# Mutating a minibinder against flavoprotein WrbA

The target is flavoprotein WrbA: MKRLLIVYHSQSGHTAQLADAVKAGADTADGIEVRCLKAFDAGVDDLAQCNALLLGTPENFGYMSGALKDFFDRTYYPLEGQLTGLPFAIFISAGNDGTNAVREIRRIATGYGWREVSEPHIARGEIQPADLDACHAIGAAMAEGLAMGIF

The starting minibinder is: SNKEEEIGKRVEKKLLKILKKLSKELSEEQVKNLREIIKLIAKMKNPDKAKFMLAKLIVEAKKVKTEEENEEVLEKMEEFIEKLEEELKQ

Computed backbone of the complex, before any changes:
């Protein structure tokens, strides 16, 4: 059974709302195991066993959260060279920007050899229904693409 | 380039043929939305982004109520993805 892993960090609850929408979208696909974990709870085994990855973080001080960075720090060298081609996408909560968090995640993803399959979703300010709809759509498309063998 | 544009037009034509088969079960708004997705797929040069958009198309197509039409659409879309991936990688 193919696995879709969602790894996220949330402090104010904004990113958690996005992650819940992503998971709800992903759960509409049949034949896919969806795992949604906070970054501090995710590790090498979770990442090694997934077939597609969704990453969520607030933009804190112009970067990804320390929790998501910690996940990368713990998983990069143990899995170096083993996840080339892993499809991934990003979702961000931000005040008024979010683009630097995306940039820094992309730098790390390049080191892993992952493939970014969707434009990131950046929710700016308070979470709006459109942000939830976009995240739901990302989750559904990622899970469906994985189930059908598109990725 | 002209090669990339020709590949995109061939992809678009095949996807529009699939949409025509689905349209009897779809609202005008749904048909319009699917057509816009198909146009985006046709313009994409990045095969990974194109595959993602095709996954979005499949999600929308599965909302069609008849199982027989849904299954036929999915089968054709899967075949099209394989061709899309092959052609875009060249």
């Amino acid at each position: 059974m193919k696995r879709l892993l969602i790894v996220y960090h949330s402090q104010s609850g904004h990113t958690a709302q996005l992650a819940d929408a992503v998971k709800a979208g992903a759960d509409t696909a049949d034949g896919i195991e969806v795992r949604c974990l906070k970054a501090f709870d995710a590790g090498v085994d979770d990442l090694a066993q997934c077939n597609a990855l969704l990453l969520g973080t607030p933009e804190n001080f112009g970067y990804m959260s320390g929790a998501l960075k910690d996940f990368f720090d713990r998983t990069y060298y143990p899995l170096e060279g083993q996840l080339t081609g892993l499809p991934f996408a990003i979702f961000i909560s931000a005040g008024n920007d979010g683009t630097n968090a995306v940039r820094e995640i992309r730098r790390i993803a390049t080191g892993y050899g992952w493939r970014e399959v969707s434009e990131p979703h950046i929710a700016r300010g308070e979470i709006q229904p459109a942000d939830l709809d976009a995240c739901h759509a990302i989750g559904a498309a990622m899970a469906e693409g994985l189930a059908m063998g598109i990725f | 380039s002209n090669k990339e544009e020709e590949i995109g037009k061939r992809v678009e034509k095949k996807l529009l043929k699939i949409l025509k088969k689905l349209s009897k079960e779809l609202s005008e708004e749904q048909v319009k939305n699917l057509r816009e997705i198909i146009k985006l797929i046709a313009k994409m040069k990045n095969p990974d982004k194109a595959k993602f958009m095709l996954a979005k198309l499949i999600v929308e197509a599965k909302k069609v109520k008849t199982e027989e039409e849904n299954e036929e659409v999915l089968e054709k879309m899967e075949e099209f993805i394989e061709k899309l991936e092959e052609e875009l990688k060249q």

All structures here are computed, as is every verdict on whether a mutation strengthens, weakens or preserves binding; nothing is measured.

## Round 1: K51T

K51, on the binder's helix 3, rests against target I150 and F151, close to the positive charge of target R115. What happens when it becomes threonine?

The mutant is predicted to bind more tightly and becomes the current lead. T51 only grazes I150 and F151, but the binder's helix 1 now joins the interface: K14 hydrogen-bonds to the backbone of target G149, L15 meets I150 and I18 meets M148. Binder K49, I58 and E78 lose contact with target V117, E144 and M148, respectively. Removing the long, positive side chain probably relieves repulsion from R115 and lets helix 1 settle against the target.

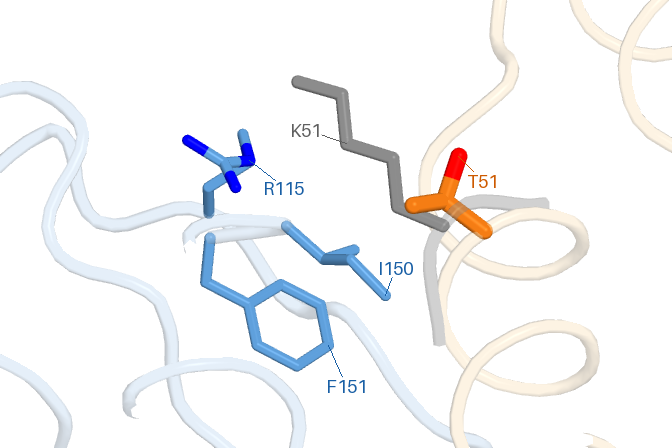
K51T beside target R115, I150 and F151, with the old side chain in gray, the new one in orange and target residues in blue. Here and below, any dashes link polar atoms that lie close in one sampled model; the text goes by what most predictions agree on, which may be fewer bonds.

## Round 2: N46K

Binder N46 sits in a loop and has no lasting contact with the target. Does lysine there make a difference?

The mutation is predicted to be neutral and is not kept. K46 finds no steady partner either, so its charge presumably has little to act on.

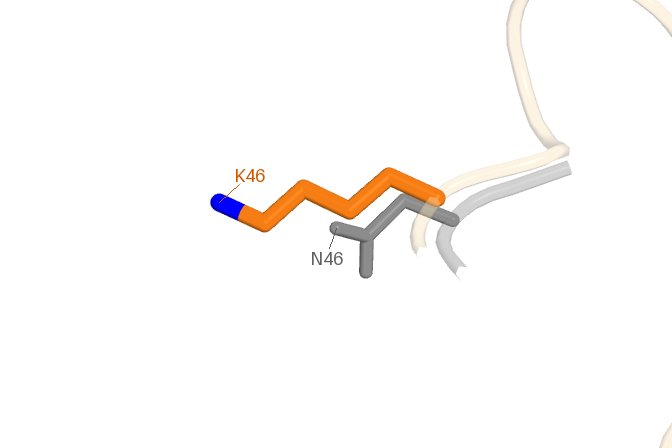
N46K, with no target residue near enough to be drawn.

## Round 3: F52Y

F52, on binder helix 3, nestles among target V117, S118, I138, A141, M142 and F151. How does tyrosine fare in its place?

The modelled interface deteriorates, so phenylalanine stays. Y52 keeps most of these neighbors but loses I138, while binder A55 parts from target F151 and binder K56 from target A141. The pocket is largely nonpolar, and the added hydroxyl probably fits it poorly: burying a polar group is costly unless it finds a hydrogen-bond partner.

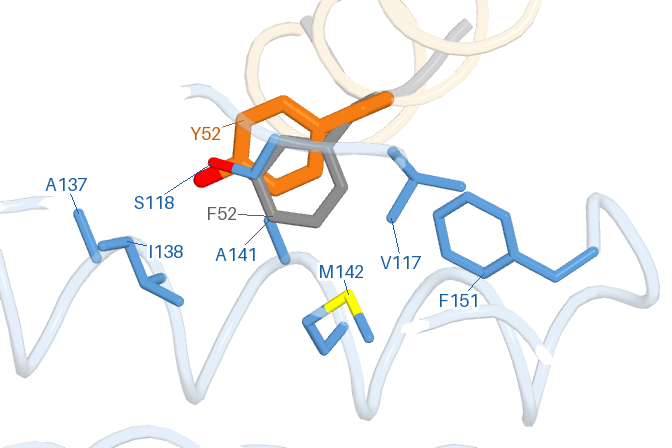
F52Y among target V117, S118, A137, I138, A141, M142 and F151.

## Round 4: K49Y

K49, also on binder helix 3, lies against target E119 and forms a salt bridge with it, but is near the like charge of target R106. What does tyrosine do here?

K49Y is computed to be favorable and joins K51T in the current lead. Y49 lies along the target loop formed by E116, V117, S118 and E119. Broad contact from the ring, together with relief from the repulsion of R106, seems to outweigh the lost salt bridge.

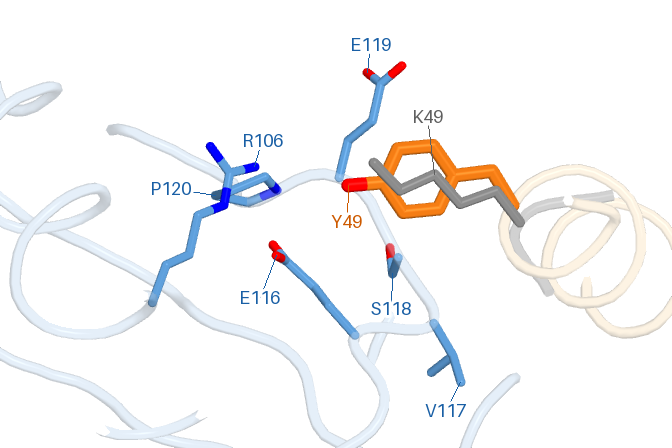
K49Y with target R106 and the loop from E116 to P120.

## Round 5: K21E

K21, on binder helix 1, makes no steady contact with the target. What follows from reversing its charge?

The mutant is predicted to bind far more weakly and is set aside. E21 has no steady target contact either, yet the pose shifts. Binder K14, L15 and I18 lose their hold on target G149, I150 and M148, while binder D48, T51 and I58 pick up target V117, I150 and E144. The loss of the helix 1 contacts may account for the drop, but nothing at position 21 shows why they go.

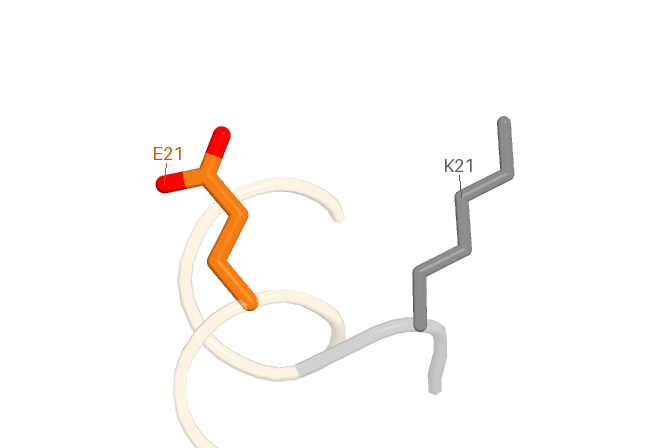
K21E, with the old binder laid onto the new pose and no target residue close enough to draw.

## Round 6: E68S

E68 is on binder helix 4 and likewise has no regular target partner. How does the design respond to serine?

The modelled interface deteriorates sharply, and the current lead is unchanged. S68 stays out of contact, but the rearrangement of round 5 recurs, with the same helix 1 contacts lost and the same helix 3 contacts gained. The contacts do not explain how this mutation triggers it. Two distant mutations giving the same shift suggest that the modelled pose is easily disturbed.

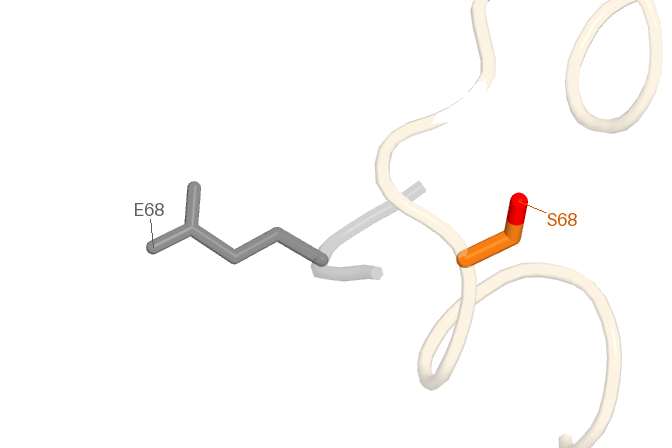
E68S, shown with the old binder superposed on the new pose and no target residue within drawing range.

## Round 7: A55V

A55, in the middle of binder helix 3, touches only target F151. What is the effect of the bulkier valine?

It is predicted to be beneficial, and the current lead becomes K49Y/K51T/A55V. V55 reaches target A141, E144, G145, M148 and I150 as well as F151, although binder I18 loses contact with target G149 and binder V59 with target A140. Glycine has no side chain, so G145 probably leaves a hollow on the target helix that valine fills better than alanine.

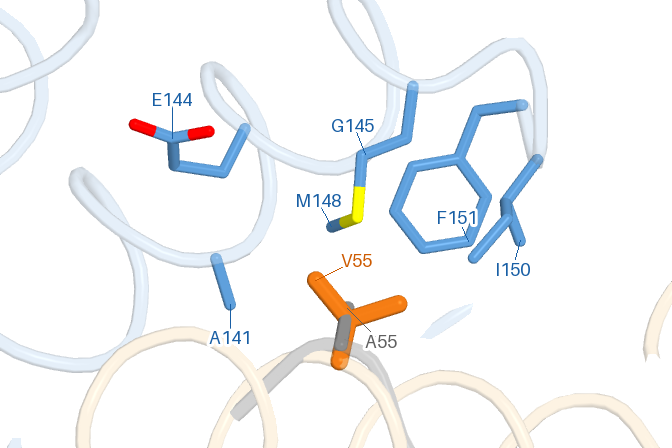
A55V facing target A141, E144, G145, M148, I150 and F151.

## Round 8: D48N

D48, on binder helix 3, leans on target R115 and forms a salt bridge with it. What if uncharged asparagine takes over?

Predicted binding is about the same, and aspartate is retained. N48 still lies against R115 and hydrogen-bonds to the backbone of target E116. One polar interaction appears to stand in for the other.

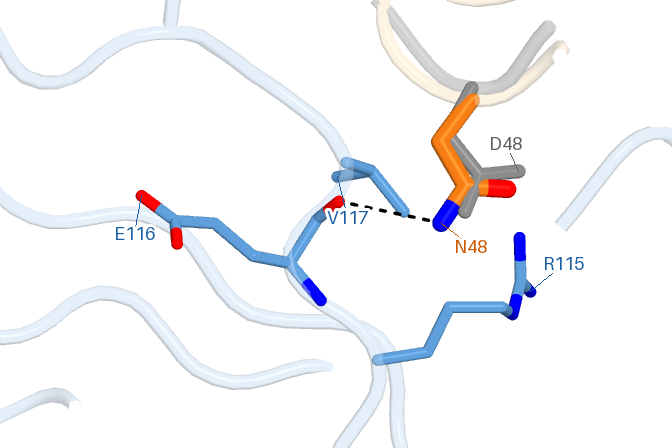
D48N next to target R115, E116 and V117.

## Round 9: K63L

K63, farther along binder helix 3, has no persistent target contact. Does leucine change the picture?

The modelled interface neither improves nor deteriorates, so the mutation is dropped. L63 also makes no steady contact, and a hydrophobic side chain is expected to add little without a surface to cover.

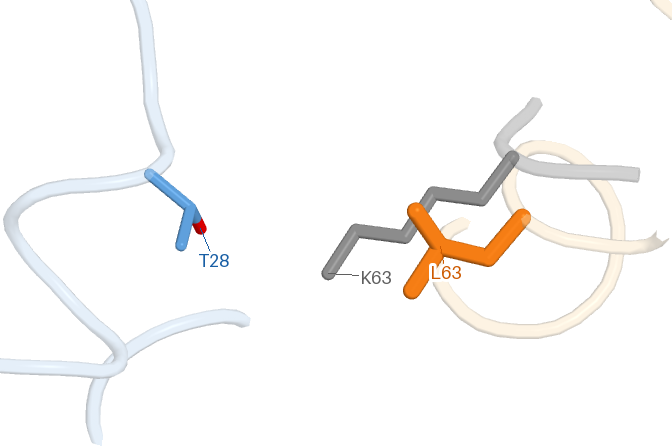
K63L, with target T28 drawn nearby.

## Round 10: K62R

K62, on binder helix 3, forms a salt bridge with target E144. How does arginine compare?

The swap is computed to be neutral, and lysine remains. R62 makes the same salt bridge, which suggests that either positive side chain can serve.

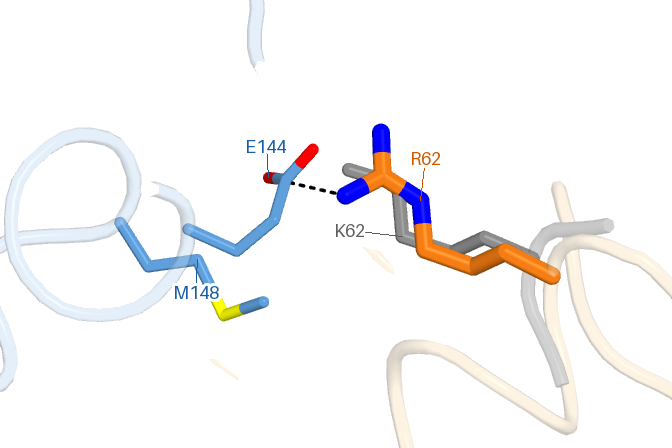
K62R alongside target E144 and M148.

## Round 11: L22F

L22, on binder helix 1, just brushes target M148. What comes of a larger, aromatic side chain?

Binding is predicted to be essentially unchanged, and the current lead stands. F22 does settle against M148, but this extra contact, probably at the rim of the interface, brings no clear computed gain.

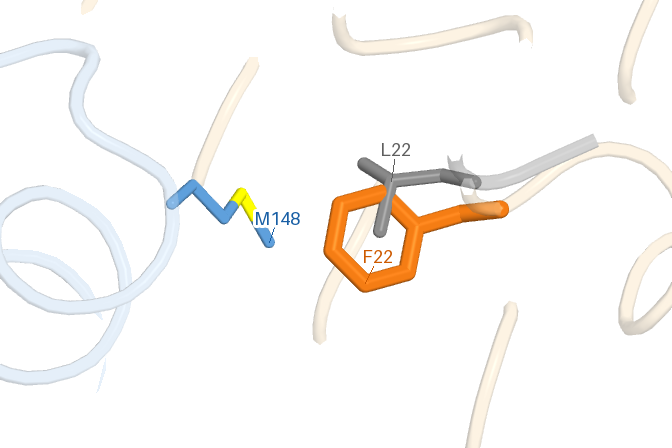
L22F near target M148.

## Round 12: V55M

Binder V55 contacts target A141, E144, G145, M148, I150 and F151. How does the longer, more flexible methionine do?

V55M is predicted to be neutral, so valine is kept. M55 touches the same residues, and binder V59 regains target A140. The site seems to reward a nonpolar side chain larger than alanine, with no further return on length beyond valine.

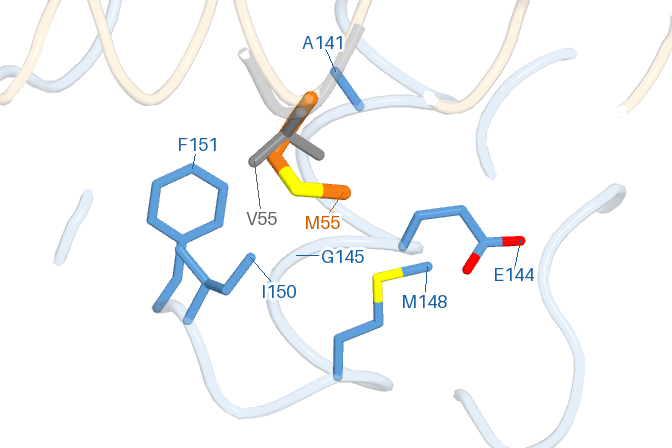
V55M against target A141, E144, G145, M148, I150 and F151.

## Round 13: I18V

I18, on binder helix 1, lies against target M148 and I150. What happens if it is shortened to valine?

The computed result matches the current lead, which keeps isoleucine. V18 still reaches both residues, so the extra carbon is probably not essential to this hydrophobic contact.

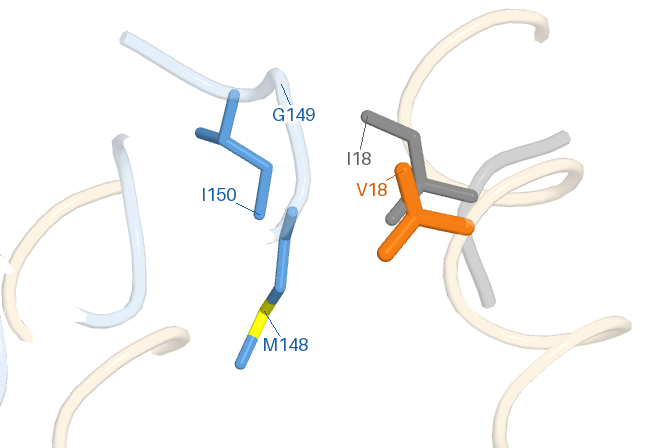
I18V beside target M148, G149 and I150.

## Round 14: F52L

Binder F52 still occupies the pocket of target V117, S118, I138, A141, M142 and F151. How does leucine behave there?

This variant is predicted to bind more weakly and is not carried forward. L52 retains S118, A141 and F151 but no longer reaches V117, I138 or M142, and binder K62 loses its salt bridge to target E144. Leucine is nonpolar but apparently too small. Taken with F52Y, this suggests that the pocket needs both the size and the nonpolar character of phenylalanine.

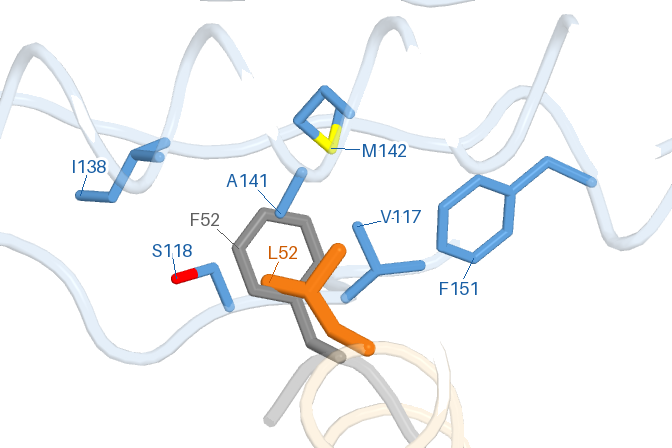
F52L amid target V117, S118, I138, A141, M142 and F151.

## Round 15: D48M

Binder D48 is still paired with target R115 through a salt bridge. What does nonpolar methionine do in that spot?

The modelled interface holds level, and D48 stays. M48 lies against R115 and also reaches target V117, so added nonpolar contact may offset the lost charge pair. As with asparagine, the salt bridge appears replaceable.

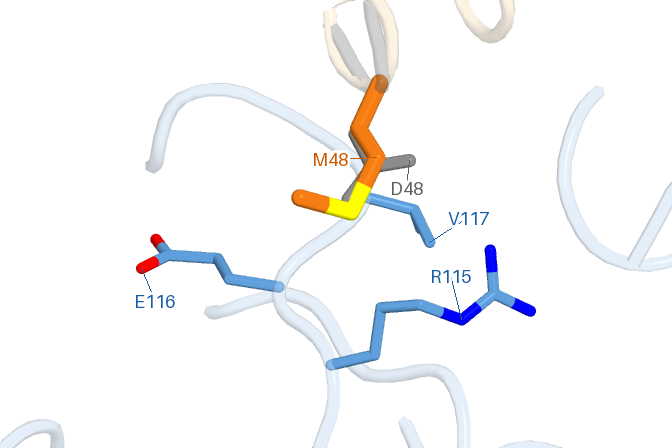
D48M with target R115, E116 and V117.

## Round 16: K56S

K56, on binder helix 3, rests on target A137. Does trimming it to serine matter?

The prediction shows no clear change, and the mutation is not adopted. S56 only skims target A137 and A141, so the lysine's contact probably contributes little.

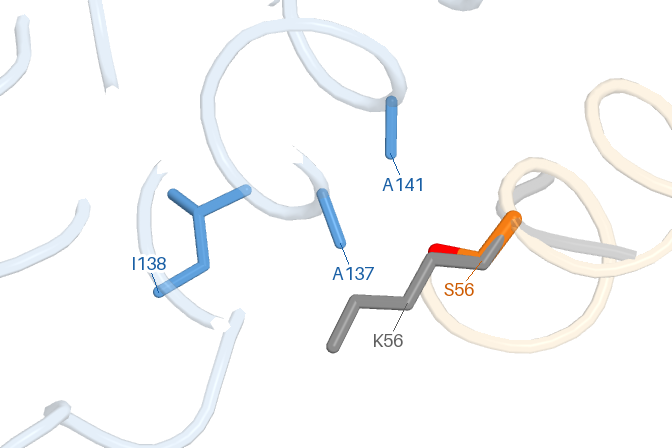
K56S opposite target A137, I138 and A141.

## Round 17: K14I

In the current lead, K14 on binder helix 1 only lightly touches target G149 and I150. What is the result of placing isoleucine there?

The mutation is computed to be neutral, and lysine is left in place. I14 has no steady target contact. The hydrogen bond that K14 gained in round 1 is already not a steady feature of the current lead, so there is probably little to lose.

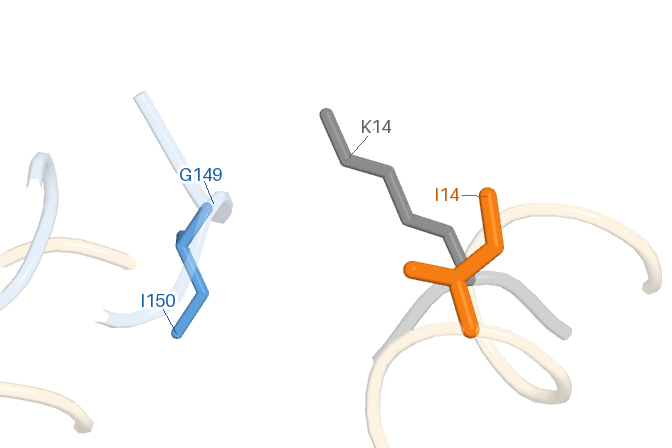
K14I close to target G149 and I150.

## The final design: K49Y/K51T/A55V

The best design overall carries the mutations from rounds 1, 4 and 7: SNKEEEIGKRVEKKLLKILKKLSKELSEEQVKNLREIIKLIAKMKNPDYATFMLVKLIVEAKKVKTEEENEEVLEKMEEFIEKLEEELKQ

It is predicted to bind far more tightly than the starting design, and its interface is modelled with confidence. Helix 3 supplies most of the contact, supported by helix 1. In this model, binder Y49 also hydrogen-bonds to target R106 and E116.

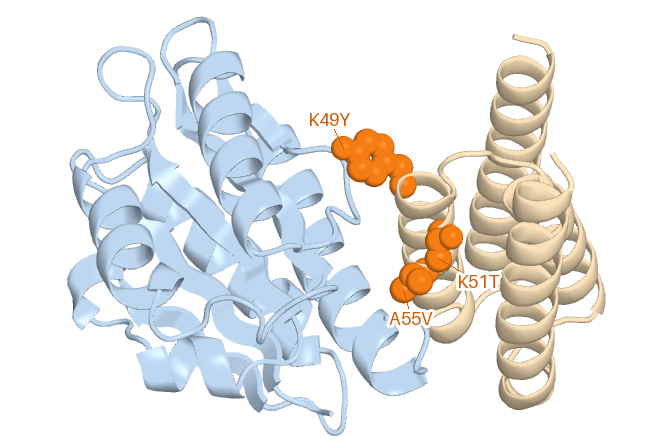
The whole final complex, with the target in pale blue, the binder in pale orange and the side chains that differ from the start as orange spheres.

## What does WrbA want from a binder?

The predictions favor a nonpolar center on binder helix 3. Position 52 does best with phenylalanine, in the pocket lined by target V117, I138, A141, M142 and F151. Position 55 prefers valine or methionine to alanine over target G145. Beside this center, they favor tyrosine at binder position 49, along the target loop from E116 to E119, and a small, uncharged threonine at 51. Binder L15 and I18 cover target I150 and M148, and valine serves as well at 18.

The edges are more forgiving in the models. Binder position 48 accepts aspartate, asparagine or methionine next to target R115, and position 62 accepts lysine or arginine opposite target E144. The mutations tried at binder positions 14, 22, 46, 56 and 63 bring no predicted gain.

The predictions argue against lysine at binder positions 49 and 51, near the target's arginines, and against tyrosine or leucine at 52. They also disfavor K21E and E68S: neither position touches the target steadily, yet both mutations cost helix 1 its contacts in the model.